The target was glutamate racemase from Prochlorococcus.

Target sequence: MRIGLFDSGIGGFTVLKKVIKLCPNNSFIYLADTARLPYGIKTTNEIKKIAEEISSWFRYQKIDAFLVACNTTNAIALDILKKNLDIPVFDLIGSAASTIQESRVGVLATPSTVKTKAYTNAILEFKPKTFVIEQPCPAFVPMIEMDNINSDDITDVATGYLQPLLKQKIHSLILGCSHYPLIAPSLRKVLPSSVKLIDPAEALSFKLKLFIDSKTSNYSKNKNFVDLKFYVTSNLKHFPNKAKHWLNVFPEVNLVSLQKKGWVS

Starting nanobody, numbered sequentially along the chain: QVQLVESGGGLVQPRGSLRLSCAASGFTDDIYFWSWYRQAPGKEREMVSTISRSGVLINYSDSVKGRFTISRDNAKNTVYLHMNSLKPEDTAVYYCNAATRYRNPWGQGTQVTVSS

Folding the sequences together gives this model.
Amino acid sequence: MRIGLFDSGIGGFTVLKKVIKLCPNNSFIYLADTARLPYGIKTTNEIKKIAEEISSWFRYQKIDAFLVACNTTNAIALDILKKNLDIPVFDLIGSAASTIQESRVGVLATPSTVKTKAYTNAILEFKPKTFVIEQPCPAFVPMIEMDNINSDDITDVATGYLQPLLKQKIHSLILGCSHYPLIAPSLRKVLPSSVKLIDPAEALSFKLKLFIDSKTSNYSKNKNFVDLKFYVTSNLKHFPNKAKHWLNVFPEVNLVSLQKKGWVS
Amino acid sequence: QVQLVESGGGLVQPRGSLRLSCAASGFTDDIYFWSWYRQAPGKEREMVSTISRSGVLINYSDSVKGRFTISRDNAKNTVYLHMNSLKPEDTAVYYCNAATRYRNPWGQGTQVTVSS
Repeated sequence: MRIGLFDSGIGGFTVLKKVIKLCPNNSFIYLADTARLPYGIKTTNEIKKIAEEISSWFRYQKIDAFLVACNTTNAIALDILKKNLDIPVFDLIGSAASTIQESRVGVLATPSTVKTKAYTNAILEFKPKTFVIEQPCPAFVPMIEMDNINSDDITDVATGYLQPLLKQKIHSLILGCSHYPLIAPSLRKVLPSSVKLIDPAEALSFKLKLFIDSKTSNYSKNKNFVDLKFYVTSNLKHFPNKAKHWLNVFPEVNLVSLQKKGWVS
Repeated sequence: QVQLVESGGGLVQPRGSLRLSCAASGFTDDIYFWSWYRQAPGKEREMVSTISRSGVLINYSDSVKGRFTISRDNAKNTVYLHMNSLKPEDTAVYYCNAATRYRNPWGQGTQVTVSS
């Protein structure tokens, strides 16, 4: 199958890594809108406009399934993506929410994601009596996108963001941005061992696997291969090295423009 | 809550220099990161530079690397952007942003114009 994946930057590598492991022998198209990072501070209208551009671009790629690896785009514009793409769309927020068993749940997310309450609403749809507290984390994406991550600075910031959630005695913590699994070790140092970390990409990956398995015959496959194509909207210079570092691949990376002439409203 | 006020914008000749300032008031102990963004007419707002409160983590966009320098003065709750070798392409409204414990406040912006 040809699978499209969108993230604003390198955070989608955390999703892609899990999906490739569970769903080998597929073709993956990864689009990173690096020119407009960070998404977590953009307005609702800005994100909706971007979602129209993303879905338009992916229609030409002839994909069989689409993965929304950006939590901010998921929170704001999932309906636009589902409406505009006549294929299955798999999301992080709904996938994670369907797996919640704990009665007191924390969420780390971008400011734009928190403002929508998308995680809270999705969790309460499945388990209405759940206590949910969402913490915006404005500093995390900028720090994670830096070339030189200082673990002491990450731990200092994480302590500040986690304090309100720990005061509320959460049982589990959702990593509500695709970038945040990259700093999970730093979060683990601050969190009590009793607090479970939840990566939404795990639930999304299992849902995608079930879909792929339902559409393919159970023939024996003699090869495992992954066909990866990367597209970015800016900064070609650094992106291949990040893919090597996080994914251990040497991809060809293509520059694209998502904006069409005459599409303005 | 943190309130941000930018200053230091203006008109400058190509290859000139300019220093922007952003002064913070309110809960400044909650600031983890300072950022400068810019928005040119008809373009999306883009990141220019970031600095952590420790000063150890610094980032620049490729378009300004080597020409712009970010710094901060924690005693004055102020972040600076030293812009050298200015180009017409640097013409934009420059915004200060802070990453705090709870929110991501913006300043009102300061205009930088590099004559062509």

Every structure and binding outcome described here is a prediction drawn from a modelled interface, and none was measured.

Round 1 tested T100D in the nanobody's CDR3. According to the structural model, this change decreased binding to the target. T100 had formed a backbone hydrogen bond with target Y161, whereas the aspartate variant could not be placed on the target reliably. A backbone bond can in principle survive a new side chain, so the cost may have come from bringing a negative charge to this part of the loop or from losing the branched shape of threonine. The starting design remained the template, meaning the best design so far and the basis for the next change.

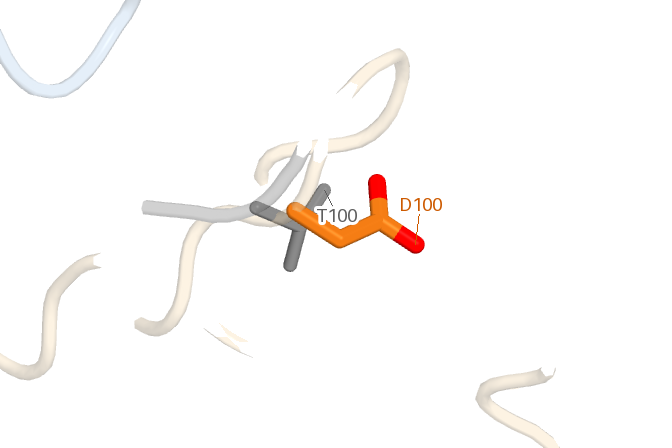
Close-up of T100D with the old side chain in gray and the new one in orange; target residues, blue when shown, are too distant to appear here. The close-ups each come from a single predicted structure, whose polar contacts are dashed; the text counts only contacts that most of the models share.

Round 2 moved to CDR2 with S52G/R53Q. For this variant, the predicted strength of binding shrank. In the template, S52 formed a hydrogen bond with target D153, and R53 formed a salt bridge with target D156. Glycine has no hydroxyl and glutamine has no charge, so the pair plausibly left the loop a poorer match for these acidic residues. The variant's position on the target was uncertain, and the effects of the two changes could not be separated. Neither was kept.

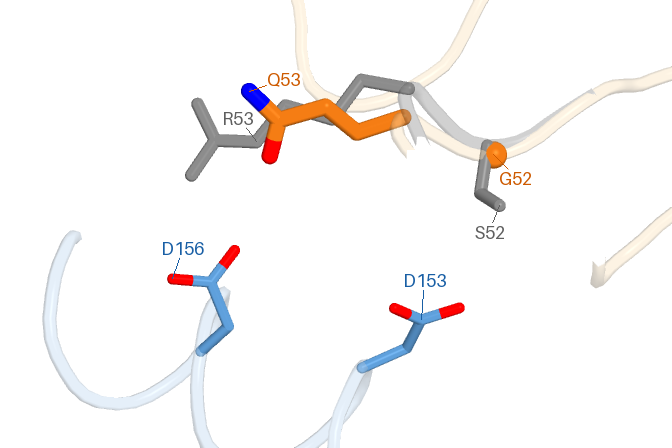
S52G/R53Q laid onto the earlier design's pose, with target D153 and D156.

Round 3 brought V56R, also in CDR2, and predicted binding went up sharply. The valine had rested against target N150. The arginine instead lay along target D153 and formed a salt bridge with it. A long, positively charged side chain suits an exposed acidic patch on a helix, because its stem can pack against the surface while its tip pairs with a carboxylate. That combination probably explained the gain, and the V56R design became the template.

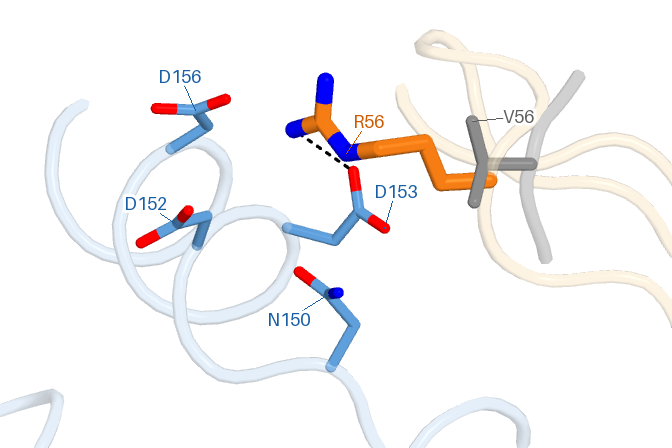
V56R with target N150, D152, D153 and D156.

Following R53S/I58T in round 4, the complex with the target was predicted to be less stable. In the model of the new template, R53 no longer held a steady contact with the target, and serine made none either. Nearby in CDR2, I58 had only grazed target M146 and N148, and threonine kept just the light touch on M146. These small differences did not readily explain the loss. The template stayed as it was.

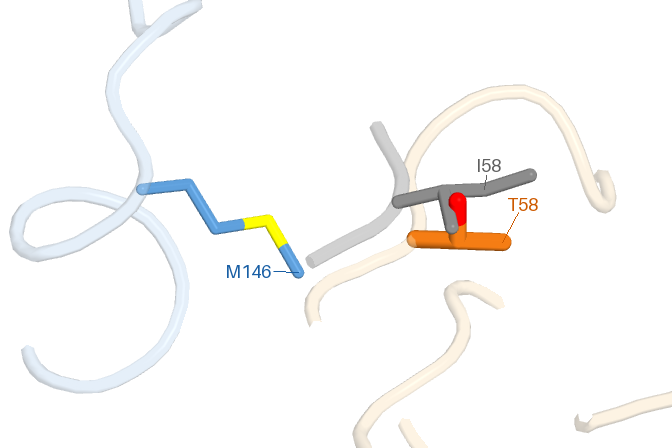
I58T beside target M146.

Round 5 paired a CDR1 change with the same serine, as F33I/R53S. According to the model, this left binding essentially unaffected. F33 had packed against target P142, M143 and M146, while the smaller isoleucine sat against A139 and M143. Position 53 again had no lasting partner. Elsewhere, binder Y32 picked up target A139 and binder T50 picked up target M146, while binder Y102 lost its packing against target P136.

The nonpolar contacts thus seemed to be redistributed with little net effect. The result also hinted that I58T had been the costly change in round 4, although F33I could have masked a penalty from R53S. The variant was not adopted.

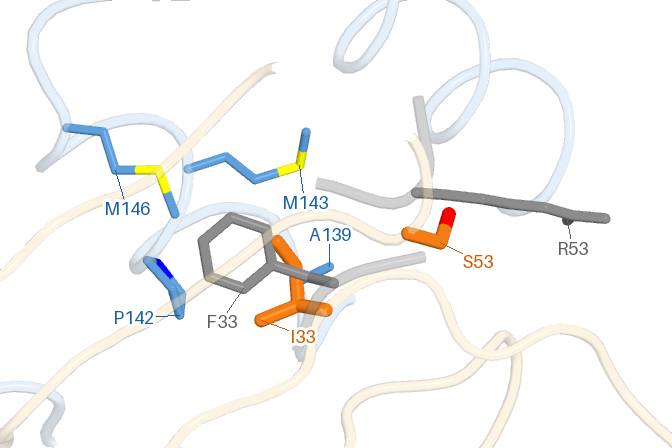
F33I/R53S with target A139, P142, M143 and M146.

For Y32K/Y102F, the variant of round 6, the computed strength of binding shrank greatly. Y32 in CDR1 had lain against target V157 and Y161, and Y102 in CDR3 against target P136. No dependable arrangement of the complex emerged afterward. Phenylalanine preserves the ring of tyrosine, whereas lysine replaces it with a flexible, charged chain that is ill suited to a nonpolar surface. Y32K was therefore the likelier cause, though it was not tested alone. Both changes were discarded.

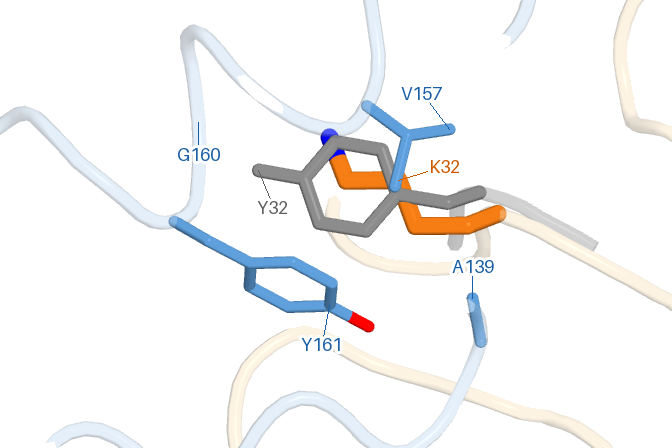
Y32K with target A139, V157, G160 and Y161.

With I58T/R101G in round 7, predicted binding went down. R101 in CDR3 had made a backbone hydrogen bond to target Q135 and had also bonded to the backbone of target G160. Glycine kept the bond to Q135 but lost the one to G160, and it may have made the loop floppier too. T58 again only brushed target M146. Since I58T had now appeared in two variants with weaker predicted binding, the loss could not be assigned to R101G alone. The template was unchanged.

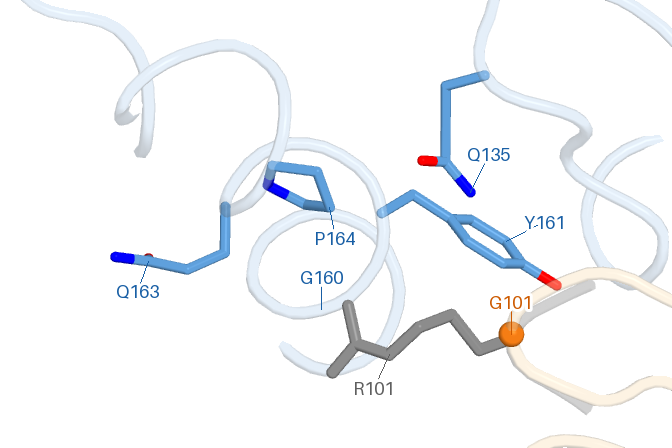
R101G with target Q135, G160, Y161, Q163 and P164.

Following T100I/R103P in round 8, the modelled complex was far less stable. In the template, T100 made its backbone bond to target Y161, and R103 only skimmed target P138. The variant's placement was too uncertain for new contacts to be read. Proline restricts the backbone and may have distorted CDR3, while isoleucine added bulk and removed a hydroxyl at a position that had already proved sensitive. Either could have been responsible, and neither was carried forward.

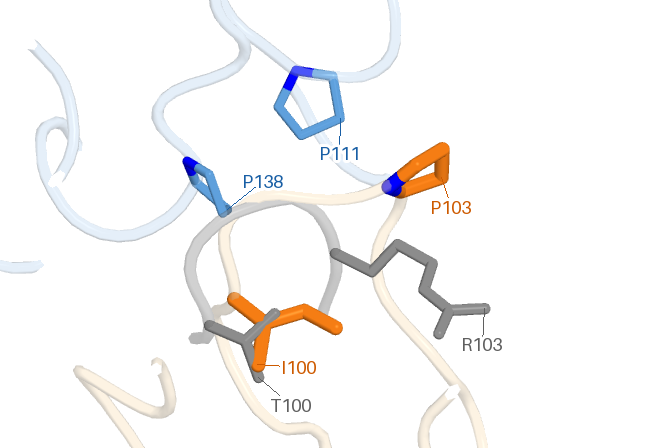
T100I/R103P with target P111 and P138.

Round 9 tested F33L/R103E, which increased binding according to the structural model. Leucine kept the phenylalanine's contacts with target P142 and M143 and added A139. It gave up target M146, but binder T50 now packed against that residue. Unlike the isoleucine of round 5, leucine reached A139 without letting go of P142, which suggested a better fit to this nonpolar patch.

E103, like the arginine before it, made only glancing contact with target P138. The contacts therefore pointed toward F33L, but a contribution from the charge reversal could not be excluded. Both changes joined V56R in the new template.

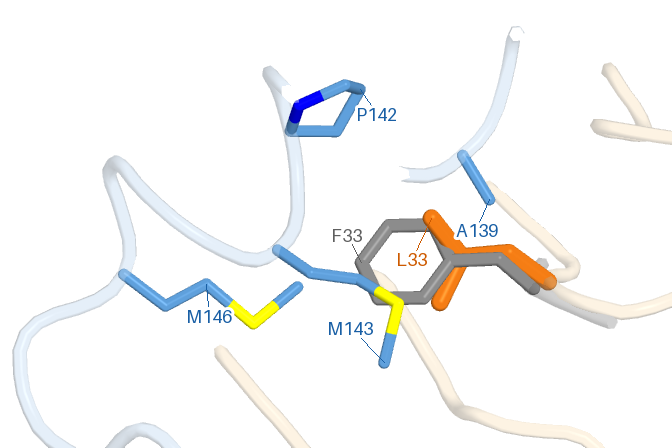
F33L with target A139, P142, M143 and M146.

For the Y32F/L57N variant in round 10, the expected strength of binding shrank. F32 kept the tyrosine's packing against target V157 and Y161 and added G160. In CDR2, L57 had packed against target M146, N148 and D153, and asparagine traded N148 for N150 while adding a backbone hydrogen bond to D153. Binder K65 also gained a salt bridge with target D147, and binder R101 a hydrogen bond with target Q163.

The added contacts did not account for the outcome. One possibility was that a polar amide beside target M146 cost more to strip of water than the new bonds repaid, though the missing tyrosine hydroxyl may also have mattered. The template was retained.

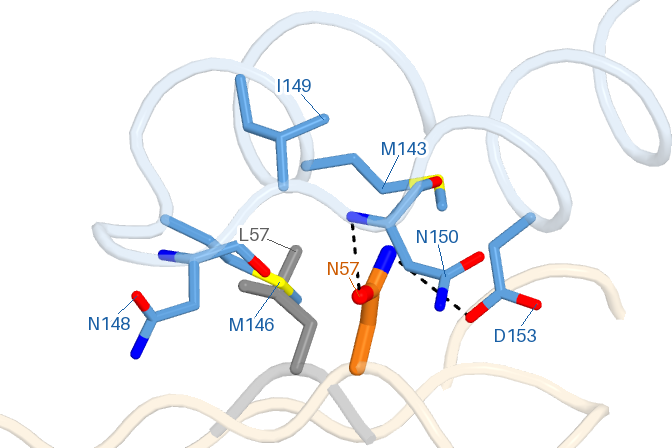
L57N with target M143, M146, N148, I149, N150 and D153.

Round 11 introduced A99E in CDR3, and predicted binding went down steeply. The alanine's methyl group had fitted against target P138 and A139, and with glutamate the model found no trustworthy way to seat the nanobody. The likely reading was that this close, nonpolar contact offered neither room for a longer side chain nor a partner for its charge. Alanine stayed in the template.

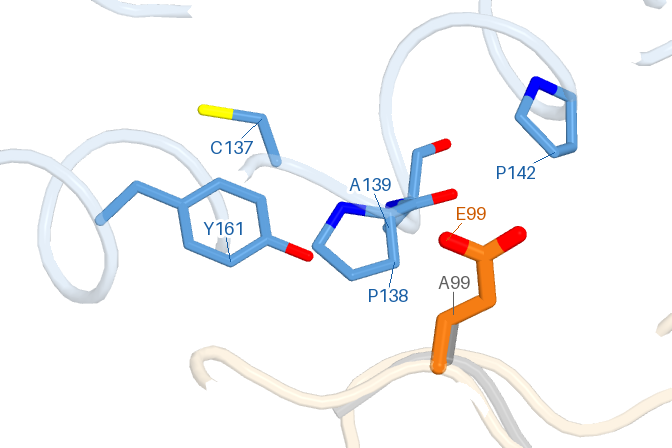
A99E laid onto the earlier design's pose, with target C137, P138, A139, P142 and Y161.

Following Y102R in round 12, the complex was predicted to be about equally stable. The tyrosine had packed against target P136, which the arginine only just reached. Loosening this contact at no clear cost suggested that it contributed little. The change was not kept.

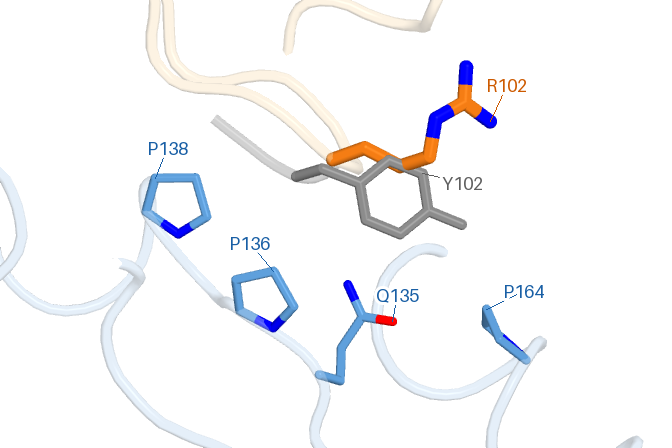
Y102R with target Q135, P136, P138 and P164.

Round 13 tested S54T in CDR2, which according to the model left binding much as it was. Serine and threonine each formed a hydrogen bond with target D153. The hydroxyl was preserved, and the extra methyl group apparently neither clashed nor found useful packing. The template kept its serine.

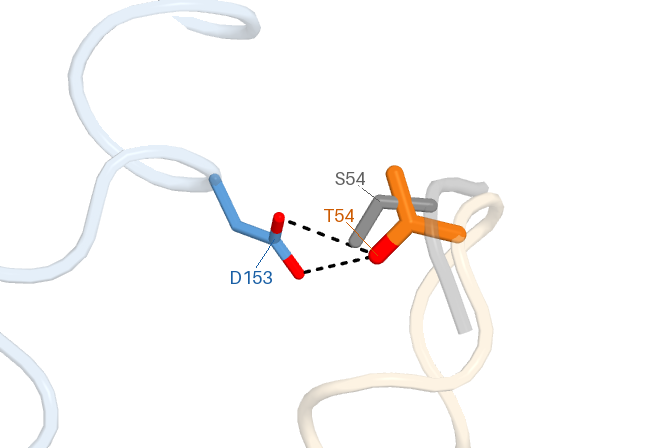
S54T beside target D153.

For R56K/Y102I in round 14, the predicted strength of binding persisted at about the same level. Isoleucine packed against target P136 as the tyrosine had. Lysine, however, only brushed target D153, without the arginine's packing or salt bridge. This qualified the lesson of round 3: a positive charge near the acidic patch may have mattered more than that particular bridge, unless Y102I made up for a loss. The template was not replaced.

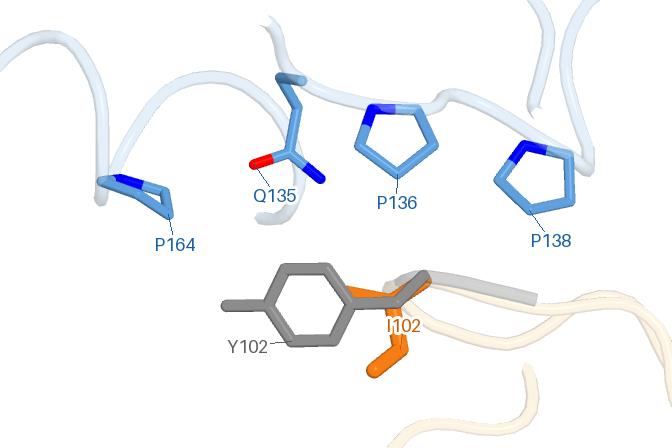
Y102I with target Q135, P136, P138 and P164.

The best design overall was the template from round 9, carrying F33L/V56R/R103E. It was predicted to bind far better than the starting nanobody, and its interface was modelled with confidence.

Final sequence: QVQLVESGGGLVQPRGSLRLSCAASGFTDDIYLWSWYRQAPGKEREMVSTISRSGRLINYSDSVKGRFTISRDNAKNTVYLHMNSLKPEDTAVYYCNAATRYENPWGQGTQVTVSS

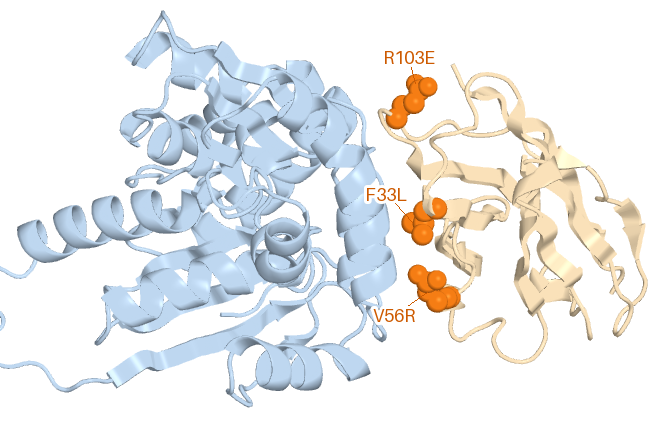
The whole final complex, with the target in pale blue, the binder in pale orange and the side chains changed by F33L/V56R/R103E as orange spheres.

Taken together, the predictions favored a binder that met the target's acidic D153 and D156 with positive charge and hydroxyl groups from CDR2. Arginine at binder position 56 gave the clearest gain, lysine was tolerated there alongside Y102I, and either serine or threonine served at 54. Binder R53 bridged to target D156 in the final model, although that contact came and went between models.

Against the target's nonpolar surfaces, the predictions favored leucine at binder position 33, tested together with E103, to cover target A139, P142 and M143. They also favored keeping binder Y32 on target V157 and Y161, binder L57 on target M146, and the small binder A99 against target P138 and A139. In CDR3, T100 and R101 supplied hydrogen bonds to target Y161, Q135 and G160, while position 102 accepted quite different side chains.

The clearest changes to avoid were acidic side chains at binder positions 99 and 100. On the weaker evidence of paired changes, the predictions also disfavored lysine at 32, removing both the hydroxyl at 52 and the charge at 53, polar replacements at 57 and 58, glycine at 101, and isoleucine at 100 combined with proline at 103.